Designing a Minibinder Against a YCII-Related Domain

How does a small protein hold on to a surface that is largely acidic and polar? Carboxylates are well solvated, so a binder must pay for the water it displaces with well-placed partners, while also covering the alanine, valine and proline that lie among them. That is the problem posed by this mostly helical site on a YCII-related domain-containing protein from a Thermoleophilia bacterium.

Here is the target sequence: MPTYIREIAMEPGDEQRLAVRPEHREYVADLFAQGRIRMSGPLQGDAGAVLVYEAPSEAEARELVARDPYTREGVVREVSLREWVVVVPPADPAT

And here is the starting minibinder, of 93 residues: HEEEGLSEEERKQREEYREKRREVIHGALKDNRKLKKEIKDLSEEERRERVQKAIEKWKGKFEENRKYFGDQLEMFMGIFMRMFERALENPNN

In silico complex, binder last:
Amino acid sequence: MPTYIREIAMEPGDEQRLAVRPEHREYVADLFAQGRIRMSGPLQGDAGAVLVYEAPSEAEARELVARDPYTREGVVREVSLREWVVVVPPADPAT
Amino acid sequence: HEEEGLSEEERKQREEYREKRREVIHGALKDNRKLKKEIKDLSEEERRERVQKAIEKWKGKFEENRKYFGDQLEMFMGIFMRMFERALENPNN
């Protein structure tokens, strides 16, 4: 399954983004449970975030991005979305 | 994970409730952006009146939709009412 890495820019303390954040976190948790997000988290200082998607194509990755509450509300700016060739996979999360 | 052990009907209801919550949230965010633009050049007294009207409107809309928010209603209500109040502090923000 191809991997797509997405970076977004965020304004620390942006009141509209913070108001949407609970719905964003629920969406990300749902995708993680489905195996569609491998990992996700904010950059230091809440100035951005990285999301790592598992999707069969960029088009499907874009569909996942489009359904994100952050995207729907326009409260983040995309820095990049790129296919990522994973050479060293993460450790087993059950450990 | 929390959906494990739920019937198909219960899972569909959770999805419906989630979409309803997000519709309310979207409306509030849209109105907040519109409000900030509308009050930009108003007097301080006029700004307070418009913000208070928005607060009263959205308190009612969150309450009308209480079942979709469940035990999270008070959290969302607090977040959004403060967001509207902050329009008075930063009308151009």

Nothing here is measured at the bench; all structures and effects on binding are a model's predictions.

The binder meets the target with its first and third helices. The first brings mostly basic side chains to the target's glutamates, and the third lays mostly hydrophobic ones over the stretch from E15 to E23. Each variant is made from the best design so far, which we'll call the template, and is compared with it.

We begin with R18V/K36R, a large predicted loss. In the template, binder R18 rests against target E26, and K36, farther along the first helix, forms a salt bridge with target E15. Valine removes both reach and charge, while arginine keeps the charge in a different shape. The valine looks the more disruptive, but the variant cannot be placed reliably on the target, so contacts cannot settle the matter.

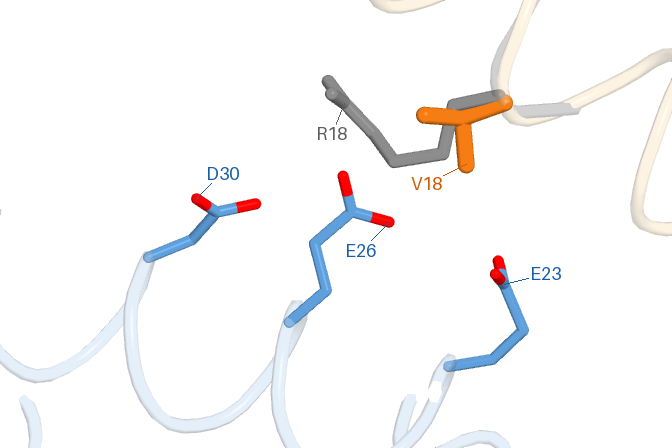
R18V near target E23, E26 and D30, with the variant laid onto the template's pose; in close-ups the old side chain is gray, the new one orange and target residues blue. Here and below, any dashes link polar atoms that lie close in one sampled model; a bond that most other predictions lack is treated as absent in the text.

I25M/M83F is expected to hurt badly. Binder I25 sits against target E23, and binder M83 against target E15 and Q16. Both replacements remain hydrophobic, but one trades a branched side chain for a longer one, and the other a flexible chain for a rigid ring. Shape may be the trouble, though there is no dependable complex to inspect.

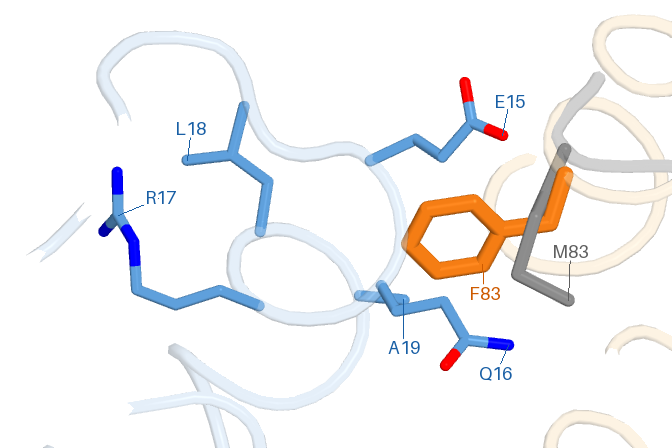
M83F, superposed on the template's pose, with target E15, Q16, R17, L18 and A19.

With L29I/R86K we get a large predicted gain. Binder L29 touches target Q16, V20 and E73, with a backbone hydrogen bond to Q16; isoleucine retains only the packing against Q16 and V20. At binder position 86, a salt bridge to target E15 gives way to simple contact. Perhaps isoleucine's branching fits this surface better, but the contacts do not explain the gain, and neither mutation is tested alone. Both enter the template.

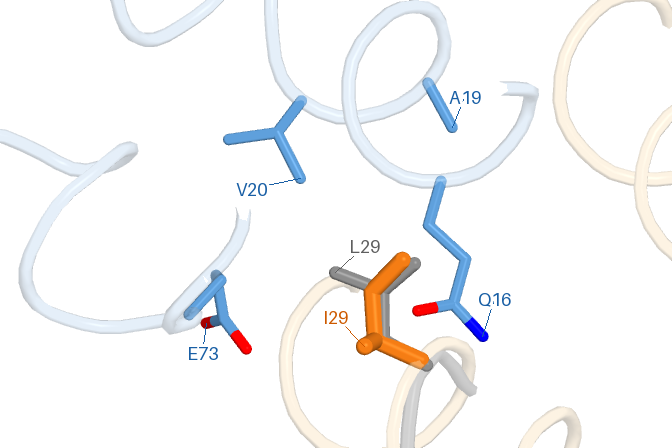
L29I beside target Q16, A19, V20 and E73.

R18K/E19Q leaves predicted binding about where it is. Binder R18 now pairs with target D30, and lysine preserves that salt bridge. Glutamine at binder position 19 gives up the bridge to target R72, and binder R22 also loses its hold on target E23 and E26. Those ion pairs seem dispensable here, as they often are when water can compete. We keep the template.

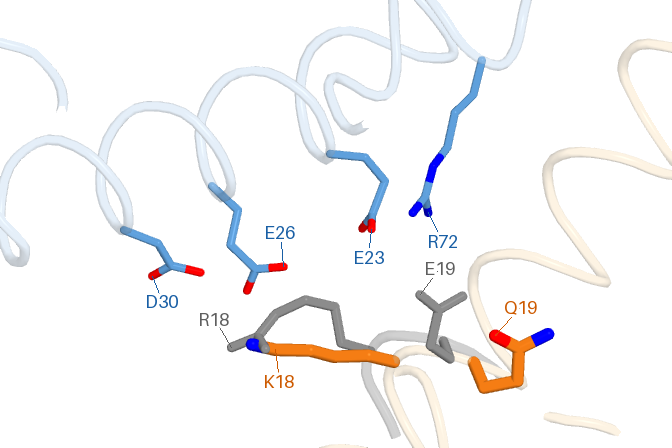
R18K/E19Q with target E23, E26, D30 and R72.

Next is I25V/I79V, predicted to be roughly neutral. Each side chain loses a carbon yet keeps its partner: target E23 for binder position 25, target A19 for position 79. Binder M83 gains contact with A19, while binder R22 again lets go of target E23 and E26. A smaller branched residue apparently suffices at both positions, but neither is carried forward.

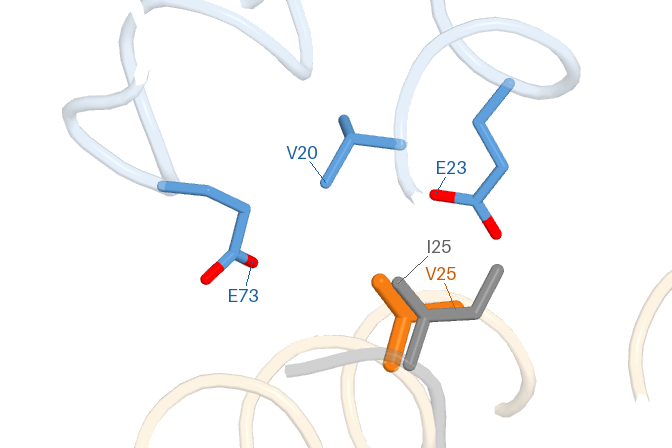
I25V near target V20, E23 and E73.

F76N/F80Q is predicted to weaken binding greatly. On the binder's third helix, F76 covers target P22 and E23, and F80 covers target A19. With amides in place of both rings, no trustworthy binding arrangement emerges. Proline and alanine side chains offer no hydrogen bonds, so lost nonpolar contact is a plausible cause, though we cannot divide it between the positions.

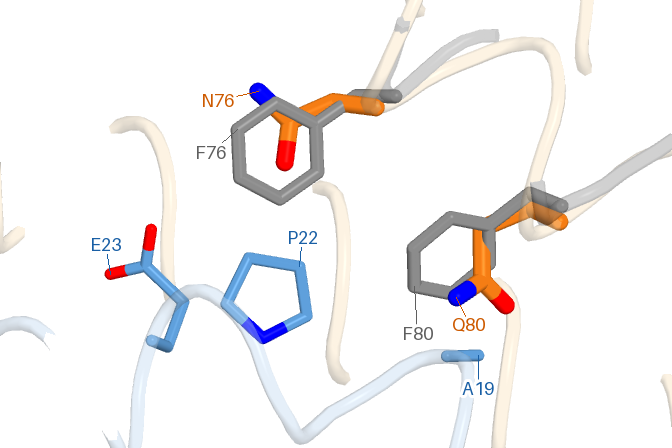
F76N/F80Q, overlaid on the template's pose, with target A19, P22 and E23.

For H26R/K86S, the prediction is a severe loss. Binder H26 lies against target E73 and hydrogen-bonds to it, while binder K86 touches target E15. Arginine sounds like a natural partner for glutamate, but it may be too long for the spacing histidine fits, and serine may fall short of E15. Both ideas are conjecture, since the variant's placement is uncertain.

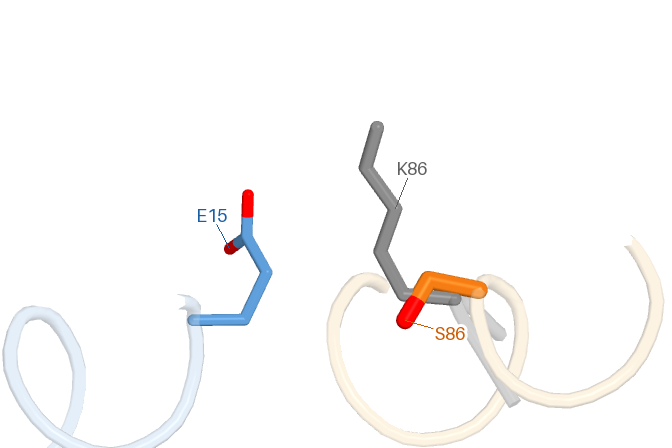
K86S and target E15, with the variant set onto the template's pose.

E2P/F76Q is expected to help. Binder position 2, in a loop, has no lasting contact with the target before or after. At position 76, glutamine keeps phenylalanine's contact with target P22 and turns packing against target E23 into a hydrogen bond. Its methylenes suit the proline and its amide suits the carboxylate, which may explain the gain, although the loop mutation could contribute. So this position need not be aromatic. The pair joins the template.

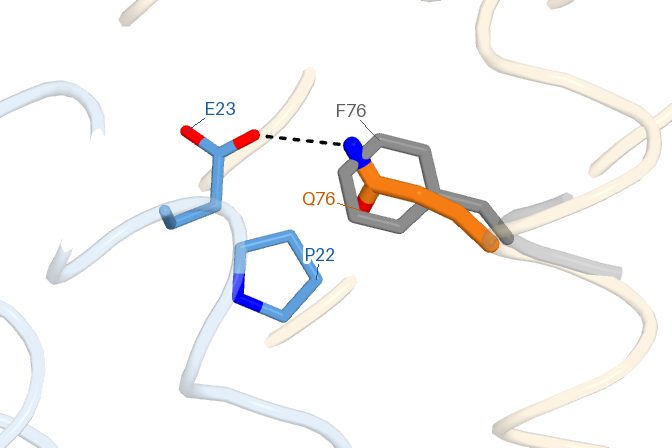
F76Q beside target P22 and E23.

R18F/H26A brings a large predicted loss. In this template binder R18 only grazes target E26 and D30, and phenylalanine just brushes E26. Alanine at binder position 26 loses the hydrogen bond and nearly all contact with target E73. Binder R22 also parts from target E23, E26 and P69. Both replacements of H26 accompany steep losses, suggesting that the histidine matters, though each comes with another mutation.

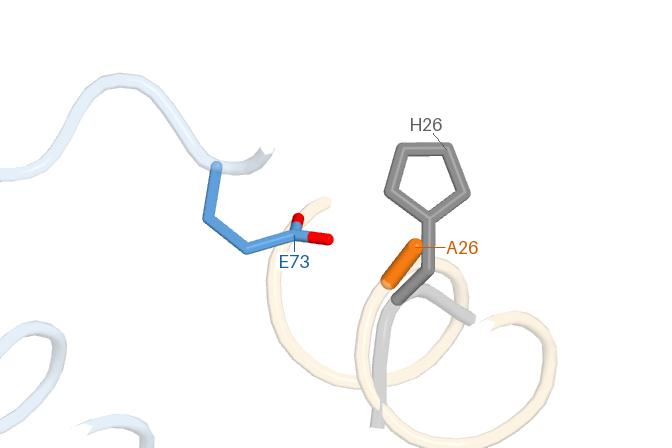
H26A opposite target E73.

K53E/Q76L is expected to hurt a great deal. Binder K53, on the second helix, has no steady target partner, whereas Q76 touches target P22 and hydrogen-bonds to E23. Leucine cannot make that bond, but neither can the phenylalanine of earlier templates, so this is at most part of the story. Leucine's shape or the charge reversal near an acidic target might matter; without a reliable complex, we cannot tell.

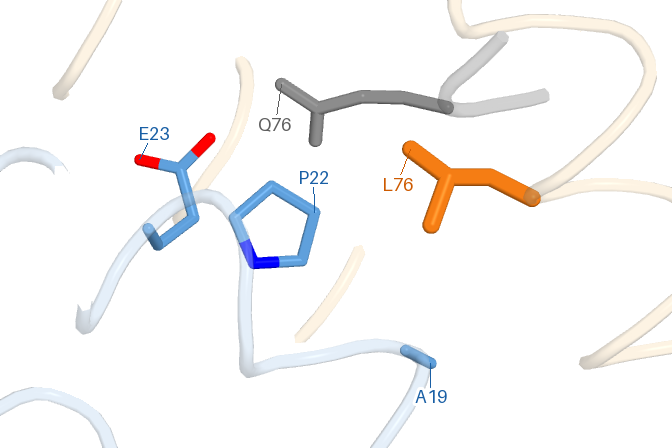
Q76L with target A19, P22 and E23.

F80A/M83N is predicted to weaken binding sharply. Alanine removes the ring that covers target A19, and asparagine puts a short polar group where methionine lies along target E15 and Q16. The model finds no convincing way to seat this variant, which is consistent with the third helix needing nonpolar bulk here.

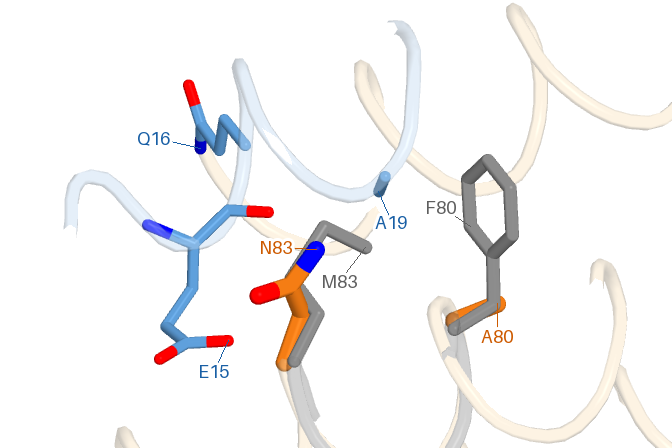
F80A/M83N, placed on the template's pose, with target E15, Q16 and A19.

L42M/W58Y is predicted to strengthen binding. Neither binder position, 42 in a loop or 58 on the second helix, steadily touches the target in either form. Yet the first helix's contacts shift: R14 gains a salt bridge to target D30, and R18 bridges to target E26 and leans on Y27, while R22 leaves target E23, E26 and P69. The effect is presumably indirect, perhaps through how the binder's helices settle together. This variant becomes the template.

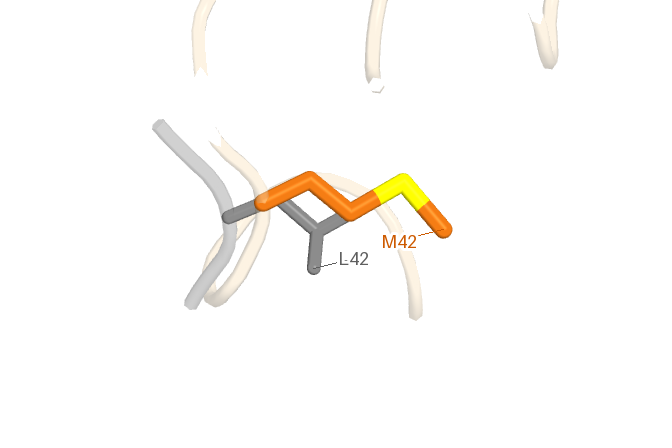
L42M, with no target residue near enough to be drawn.

Then comes R11K/N32D, a predicted loss. Binder position 11 has no steady target contact either way. Aspartate at 32 keeps asparagine's hydrogen bond to target Q16, and binder R14 even adds a bridge to target E26. The contacts therefore don't account for the result, though extra negative charge facing an acidic surface is a reasonable suspect.

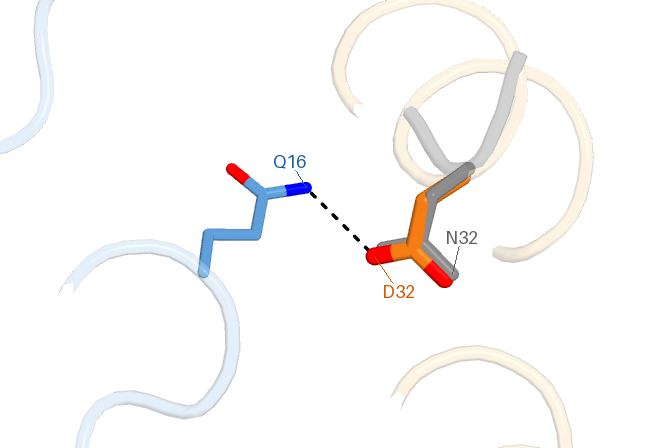
N32D next to target Q16.

R33K/K36L is expected to hurt considerably. At binder position 33, lysine keeps the hydrogen bond to the backbone of target E73, but merely touches target Q16, to which arginine hydrogen-bonds. Leucine at 36 forfeits the salt bridge with target E15 and only skims Q16. Binder R18 also loses its bridge to target E26 and its contact with Y27, and new contacts between binder R22 and target E23 evidently do not compensate. The lost polar links are a likely cause.

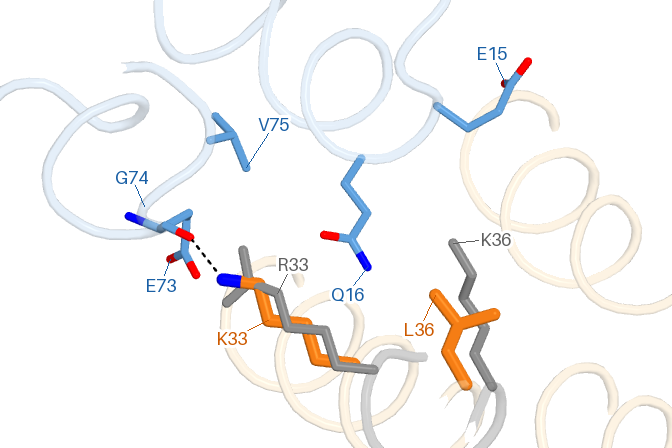
R33K/K36L among target E15, Q16, E73, G74 and V75.

I25V/R48E makes little predicted difference. Where binder I25 rests on target E23, valine now only brushes V20 and E23, and binder position 48 has no stable contact before or after. Binder R22 returns to target E23, while binder E19 loses target R72. Valine again seems tolerated at 25, and added negative charge is not costly everywhere. The template stands.

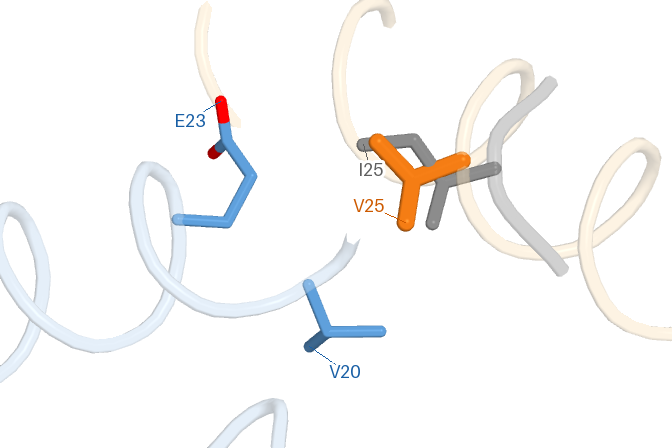
I25V with target V20 and E23.

F80V/M81V comes out as a predicted loss. Valine at binder position 80 scarcely reaches target A19, which phenylalanine covers, and position 81 has no persistent target contact in either design. Binder I25 and I79 pick up target V20 and L18, respectively, without rescuing it. Each variant that shrinks F80 fares worse, pointing to a need for bulk, although none changes it alone.

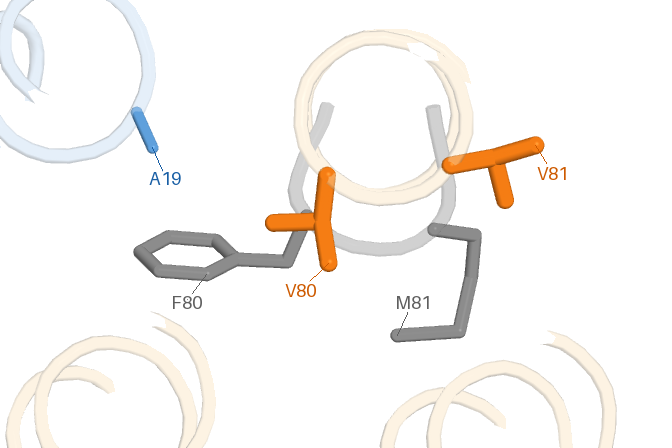
F80V/M81V near target A19.

R14N/M83I is predicted to weaken binding severely. Asparagine removes the charge with which binder R14 pairs with target D30, and isoleucine is shorter and more branched than the methionine lying along target E15 and Q16. No credible complex is obtained, and either mutation could be responsible. Still, phenylalanine, asparagine and isoleucine at 83 all accompany large losses, hinting that a long, flexible chain fits best.

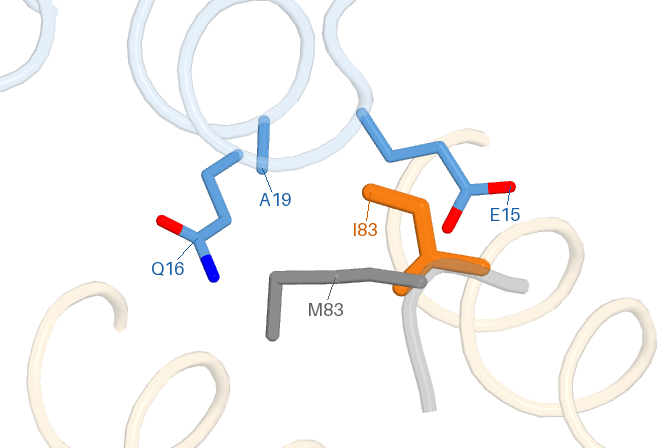
M83I beside target E15, Q16 and A19.

The best design overall thus carries E2P/L29I/L42M/W58Y/F76Q/R86K, a large predicted gain over the start.

Its sequence is: HPEEGLSEEERKQREEYREKRREVIHGAIKDNRKLKKEIKDMSEEERRERVQKAIEKYKGKFEENRKYFGDQLEMQMGIFMRMFEKALENPNN

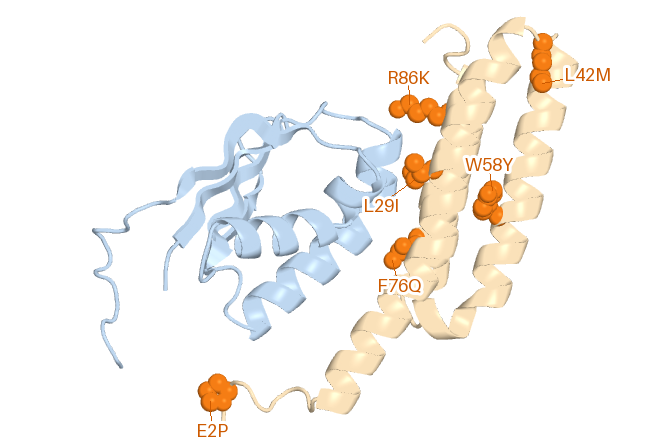
The whole final complex, with the target pale blue, the binder pale orange and side chains that differ from the start as orange spheres.

So what does this target want? Since the mutations come in pairs, each positional preference is an inference. On the binder's first helix, the predictions favor long basic side chains facing the acids: R14, R18 and R21 toward target D30, E26 and E23, and K36 toward target E15, with lysine tolerated at 18. They favor histidine at 26 for target E73, and asparagine at 32 and arginine at 33 to hydrogen-bond with target Q16. Between these sit branched hydrophobic residues: isoleucine at 29 against target Q16 and V20, and isoleucine or valine at 25.

On the binder's third helix, the predictions favor glutamine at 76, where target P22 meets E23, isoleucine or valine at 79, a large ring at 80 over target A19, and methionine at 83 along target E15 and Q16. They disfavor shrinking F80, reshaping M83, replacing H26, swapping the basic residues at 14, 18 or 36 for neutral ones, and putting an acid at 32.